User: A tryptophan sits on a strand in the site where an antibody Fv is modelled against a Streptomyces alpha/beta hydrolase.

The target is: MATEVVVTAGLRYGPGGKLMDVYRPTGTPGPAPVVLLWHGRGPDERDVLAPVARAAAELGVLVLVPDWRPDAPDGGRTHLMESAAFVRQRVAGLGGDPGRVVLAGWSRGGKAAVGSR

The starting Fv is: VH: QVQLVQSGAEVKETGESLNISCKVSGNFFVFLAISWVRQMPGNGLEWMGRIDPAFSEINYRPSFQGHVTISADKSTSTAYLQWRSLKASDTAMYYCARGPSKGIRFSDPEFNTFIWGQGTMVTVSS VL: EIVMTQSPLTLPVTPGAPASISCRSSQSLVDSDGDILLDWYLQKPGQSPQLLIYLASNRASGVPDRFSGSGSGTDFTLKISRVEAEDVGVYYCMQDLGSVDFGQGTRLEIK

How do they meet?

Model: All structures and binding effects here are computed, not measured. Heavy CDR-H3 pairs its backbone with the target strand leading to that tryptophan, W106. Heavy CDR-H1 covers a neighbouring hydrophobic patch, and light CDR-L1 aspartates meet target K111. Numbering runs sequentially along each chain, and residues not marked heavy or light are the target's. Each candidate is compared with the reference, the best design so far.

User: Heavy F31 touches V35, V52 and A56, heavy F55 touches V52 and W106, heavy S107 hydrogen-bonds to L103, and light D31 salt-bridges K111. What's the likely effect of heavy F31A, F55M and S107T with light D31G?

Model: Likely a large loss in binding, with no reliable pose. Removing aromatic packing and a salt bridge may be responsible, but no single mutation can be blamed.

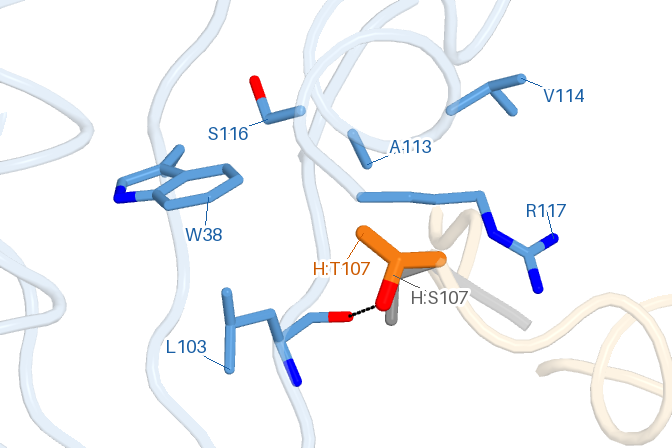
Heavy S107T, with the old side chain gray, the new one orange, and target residues including L103, A113 and R117 blue. These views use one predicted model apiece and draw its polar contacts as dashes; the text goes by what most predictions agree on, which may be fewer bonds.

User: Heavy F28 touches V35 and V102, heavy F106 touches V102 and A104, and light D31 and D33 meet K111. True or false: heavy F28L and F106L with light D31Q and D33Y weaken binding.

Model: True, predicted binding is far weaker, and the Fv cannot be placed with confidence. Less bulk around V102 or less charge near K111 could contribute.

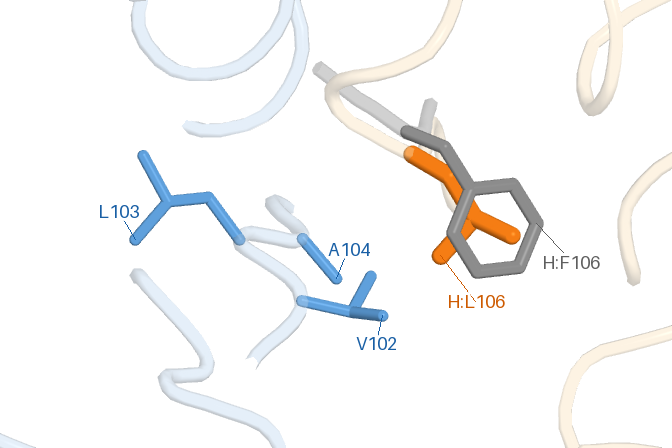
Heavy F106L beside target V102, L103 and A104.

User: Heavy V30 rests on helix residues A55, A56 and L59. Heavy R105 pairs its backbone with G105 and touches G110, near the like-charged K111. Predict the consequence of heavy V30I and R105S.

Model: Probably no change in engagement, so the reference stays. The isoleucine loses L59, while the serine keeps the backbone bond and G110 contact without the charge repulsion. Small effects may cancel.

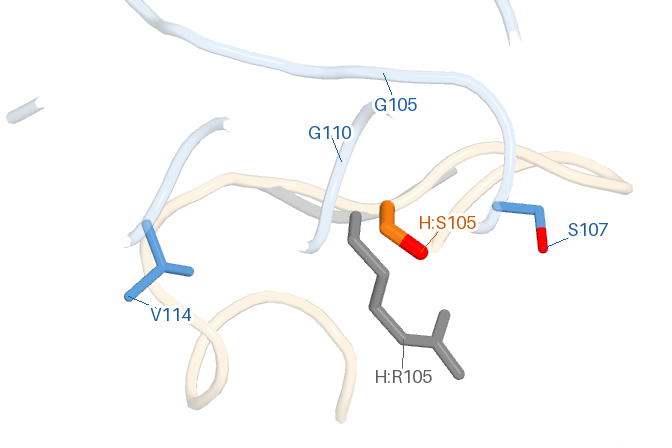
Heavy R105S beside target G105, G110 and V114.

User: Heavy N27 touches P33 and hydrogen-bonds to the L59 backbone, while heavy F28 lies on V35 and V102. Would heavy N27D with F28L be a gain or a loss?

Model: A large predicted loss, without a dependable pose. A new charge beside nonpolar residues may be costly, though this pair doesn't separate the mutations.

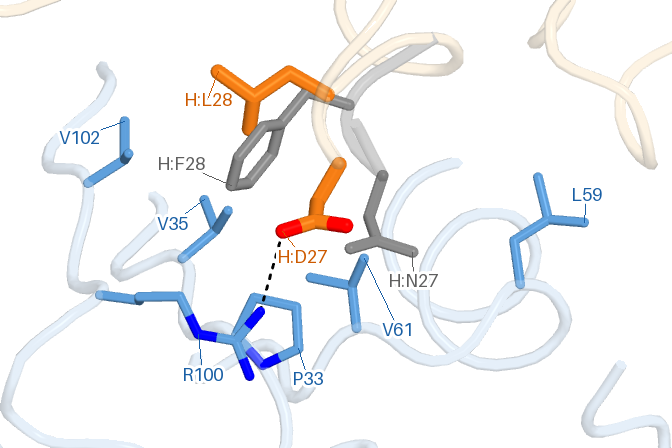
Heavy N27D and F28L near target P33, V35, L59 and V102.

User: Heavy I104 touches W106, and heavy R105 lies along G105 and G110. Is heavy I104L with R105K expected to keep, gain or lose binding?

Model: Likely to gain a great deal, and this becomes the reference. The leucine contacts A104, G105 and W106, while the lysine keeps the backbone bond and adds V114. Elsewhere, heavy N27 gains V61, heavy F31 gains L37, and heavy K102 hydrogen-bonds to W106. Heavy F55 leaves V52, and light D31 and D35 lose their K111 salt bridges. A closer fit along the strand seems to outweigh those losses.

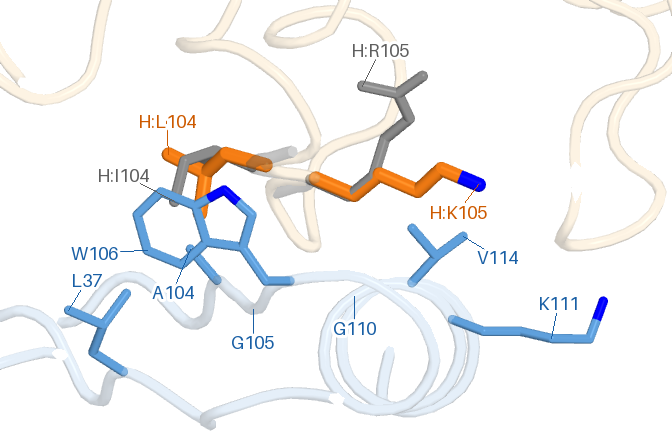
Heavy I104L and R105K with target A104, G105, W106 and V114.

User: Heavy F31 now covers V35, L37, V52 and A56, and heavy P109 in CDR-H3 touches R117. What's the likely effect of heavy F31P and P109G?

Model: Likely a large loss, with no trustworthy complex. Proline probably cannot fill the ring's space, and glycine may loosen CDR-H3.

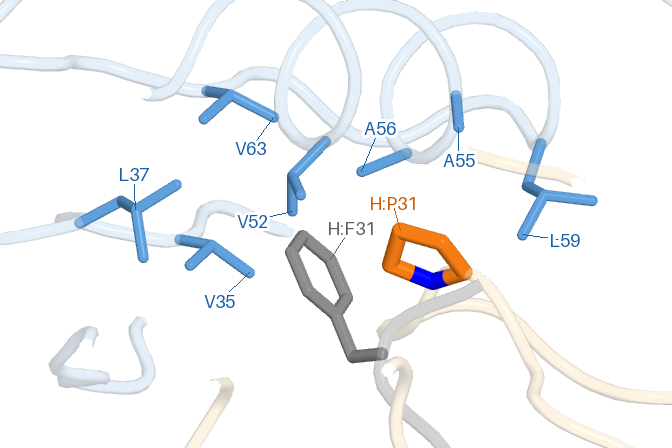
Heavy F31P among target V35, L37, V52 and A56.

User: Heavy A54 in CDR-H2 grazes V52. Heavy S107 bonds to L103 and also touches A113 and R117. True or false: heavy A54F with S107E binds less well than the reference.

Model: False; it is predicted to bind about as well, and the reference stays. The phenylalanine reaches P51, V52 and A55. The glutamate keeps the backbone pairing but trades its other L103 hydrogen bond for one to S116. The added contacts bring no clear benefit.

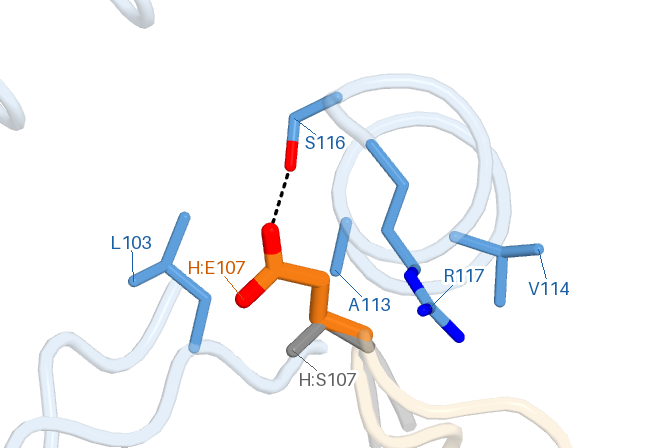
Heavy S107E beside target L103, S116 and R117.

User: Heavy F31 fills the patch around V35 and V52, and light D33 contacts K111. Predict the consequence of heavy F31I with light D33S.

Model: Probably weaker engagement. The isoleucine retains only V35, and heavy S107 loses A113. Since the new light-chain serine preserves the K111 contacts, the missing ring is the likelier cause.

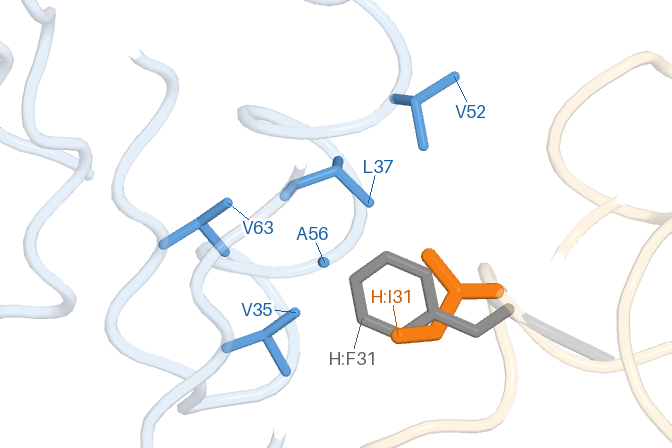
Heavy F31I among target V35, L37, V52 and A56.

User: Heavy V30 touches A55 and A56, and heavy L104 spans A104 to W106. Would heavy V30E with L104D be a gain or a loss?

Model: A large predicted loss, and no convincing pose emerges. Both mutations put carboxylates against nonpolar surface, where shedding water is probably expensive.

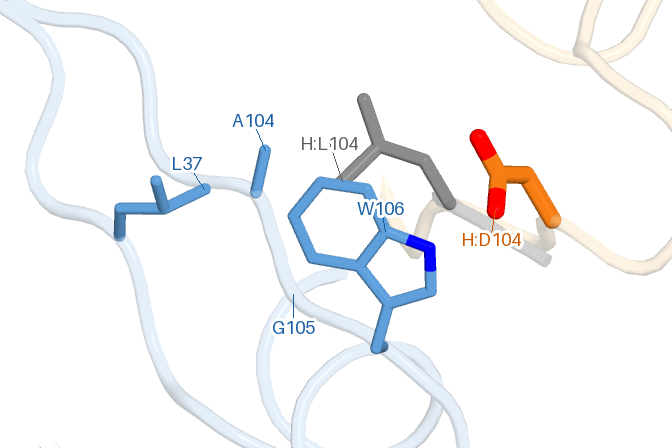
Heavy L104D, laid onto the earlier design's pose, near target L37, A104 and W106.

User: Heavy F31 sits against V35, L37, V52 and A56, and heavy F106 against V102 and A104. Should heavy F31W with F106V keep, gain or lose binding?

Model: Likely to lose a great deal, with the pose left uncertain. Tryptophan may crowd its patch, valine may underfill the other, or both.

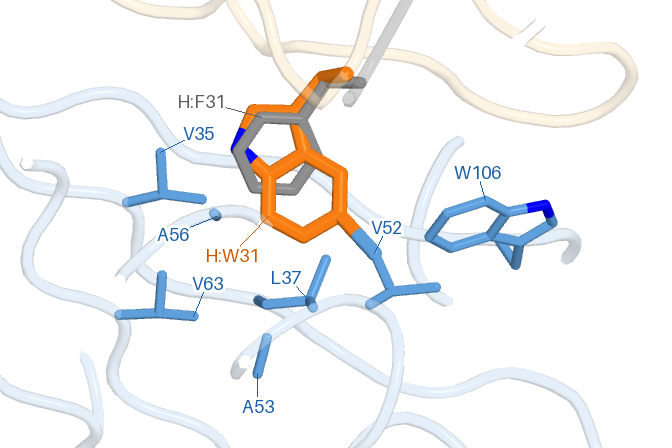
Heavy F31W among target V35, L37, V52 and W106.

User: Heavy L104 lies along A104, G105 and W106, while light D35 now has no lasting contact. What's the likely effect of heavy L104N with light D35P?

Model: Likely a large loss. The asparagine keeps only W106, and the proline makes no stable contact. Heavy F31 and S101 gain W106 and heavy F55 regains V52, without compensating. Lost hydrophobic packing is a plausible cause, though proline could also distort CDR-L1.

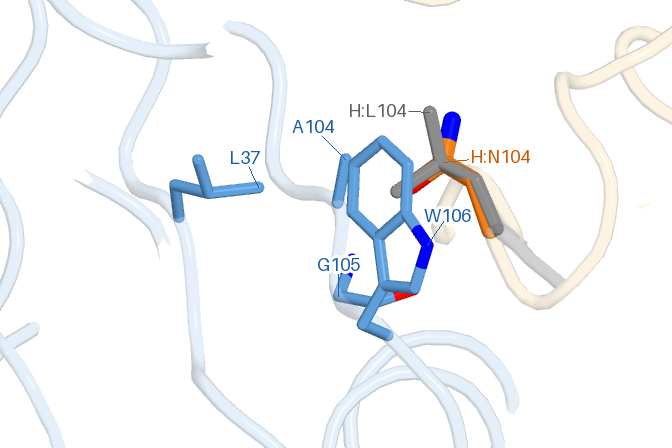
Heavy L104N beside target A104, G105 and W106.

User: Heavy A54 just brushes V52, and heavy K105 meets G105, G110 and V114. True or false: heavy A54E with K105R weakens binding.

Model: True, predicted binding is much weaker, with no credible pose. Restoring arginine may undo part of the earlier gain, or glutamate may be unwelcome beside V52.

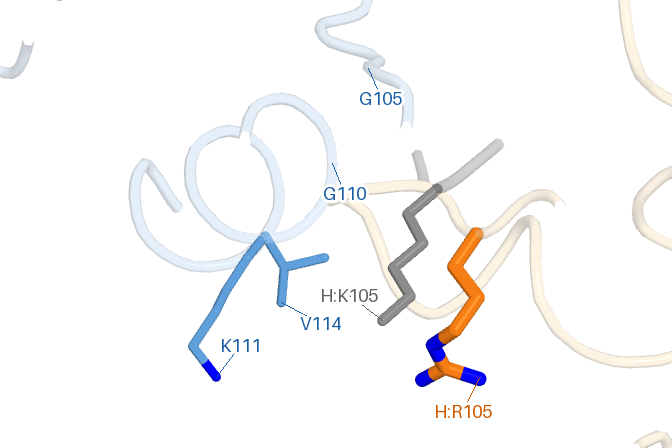
Heavy K105R, laid onto the earlier design's pose, near target G110, K111 and V114.

User: Heavy L32 in CDR-H1 and heavy D52 in CDR-H2 lack stable contacts. Heavy F55 touches W106, and heavy S107 meets L103, A113 and R117. Predict the consequence of heavy L32F, D52N, F55N and S107E.

Model: Probably stronger engagement, making this the reference. The glutamate keeps the packing and backbone pairing, drops the other L103 hydrogen bond and gains a backbone hydrogen bond with R117. The other new residues make no lasting contact. Heavy S107E also appears in a neutral candidate, so the contacts don't settle what helps.

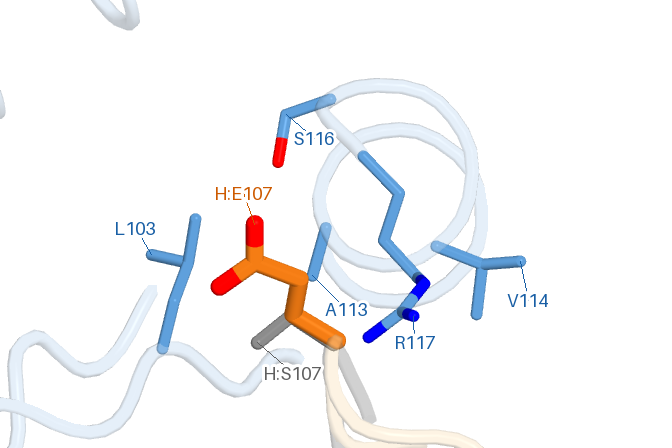
Heavy S107E with target L103, A113 and R117.

User: Heavy F28 now touches P33, V35, V61 and V102, while heavy S101 in CDR-H3 has no regular partner. Would heavy F28L with S101L be a gain or a loss?

Model: A predicted gain, and both carry forward into the reference. Heavy L28 keeps only V61, but heavy L101 settles against W106. Covering that ring plausibly drives the gain, since heavy F28L sheds contacts and appears in earlier losses, but neither mutation is tested alone.

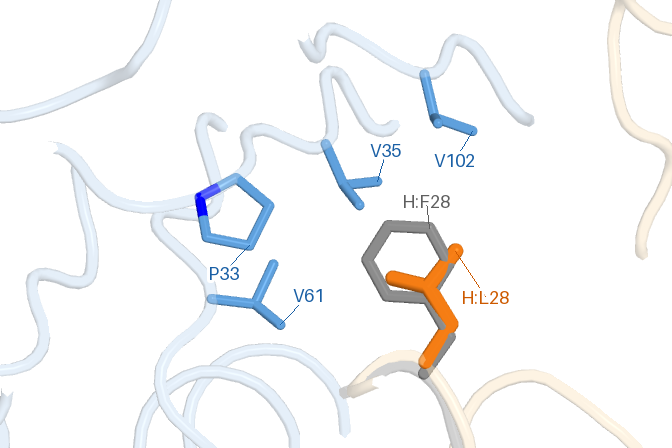
Heavy F28L near target P33, V35, V61 and V102.

User: Heavy N27 touches P33 and V61, and heavy L104 still spans A104 to W106. Is heavy N27D with L104A expected to keep, gain or lose binding?

Model: Likely to lose heavily, with no reliable placement. Alanine probably leaves a gap along the strand, and aspartate may suit its nonpolar neighbours poorly.

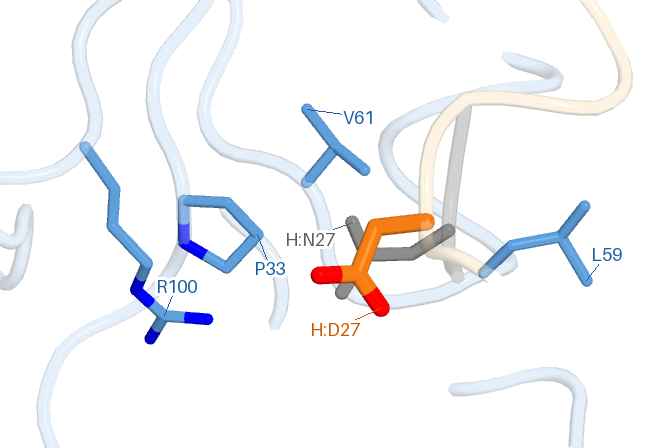
Heavy N27D near target P33, L59, V61 and R100.

User: Which design comes out best?

Model: The one carrying heavy F28L, L32F, D52N, F55N, S101L, I104L, R105K and S107E, with the light chain unchanged. It is predicted to bind far better than the start, through a confidently modelled interface.

Its sequence is: VH: QVQLVQSGAEVKETGESLNISCKVSGNLFVFFAISWVRQMPGNGLEWMGRINPANSEINYRPSFQGHVTISADKSTSTAYLQWRSLKASDTAMYYCARGPLKGLKFEDPEFNTFIWGQGTMVTVSS VL: EIVMTQSPLTLPVTPGAPASISCRSSQSLVDSDGDILLDWYLQKPGQSPQLLIYLASNRASGVPDRFSGSGSGTDFTLKISRVEAEDVGVYYCMQDLGSVDFGQGTRLEIK

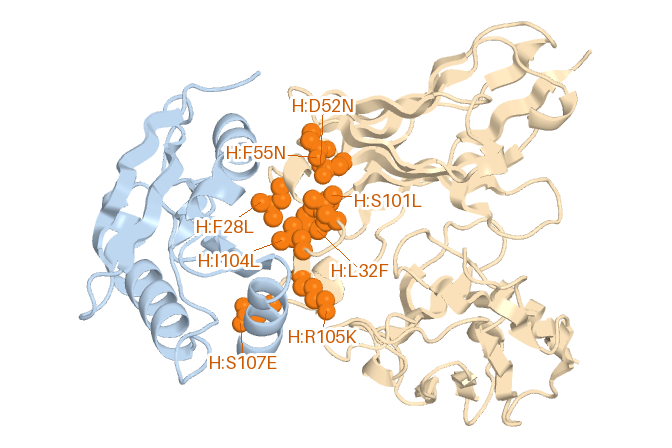
The final complex, with the target pale blue, the binder pale orange and side chains that differ from the start as orange spheres.

User: What does this target want from a binder?

Model: The predictions favor backbone pairing surrounded by well-fitted hydrophobic side chains. Heavy G103, K105 and E107 pair with target S107, G105 and L103, respectively. Around them, the best design has leucines at heavy 101 and 104 against W106, lysine at heavy 105 reaching V114, and phenylalanine at heavy 106 over V102 and A104. In CDR-H1, the predictions favor phenylalanine at heavy 31, an aliphatic residue at heavy 30 and neutral asparagine at heavy 27. The rings at heavy 28 and 55 and the salt bridges to K111 appear dispensable in a suitable background.

They disfavor acids at heavy 27 and 30, small or polar residues at heavy 104, and replacing heavy F31 or F106. Because every candidate combines mutations, each of these preferences is an inference.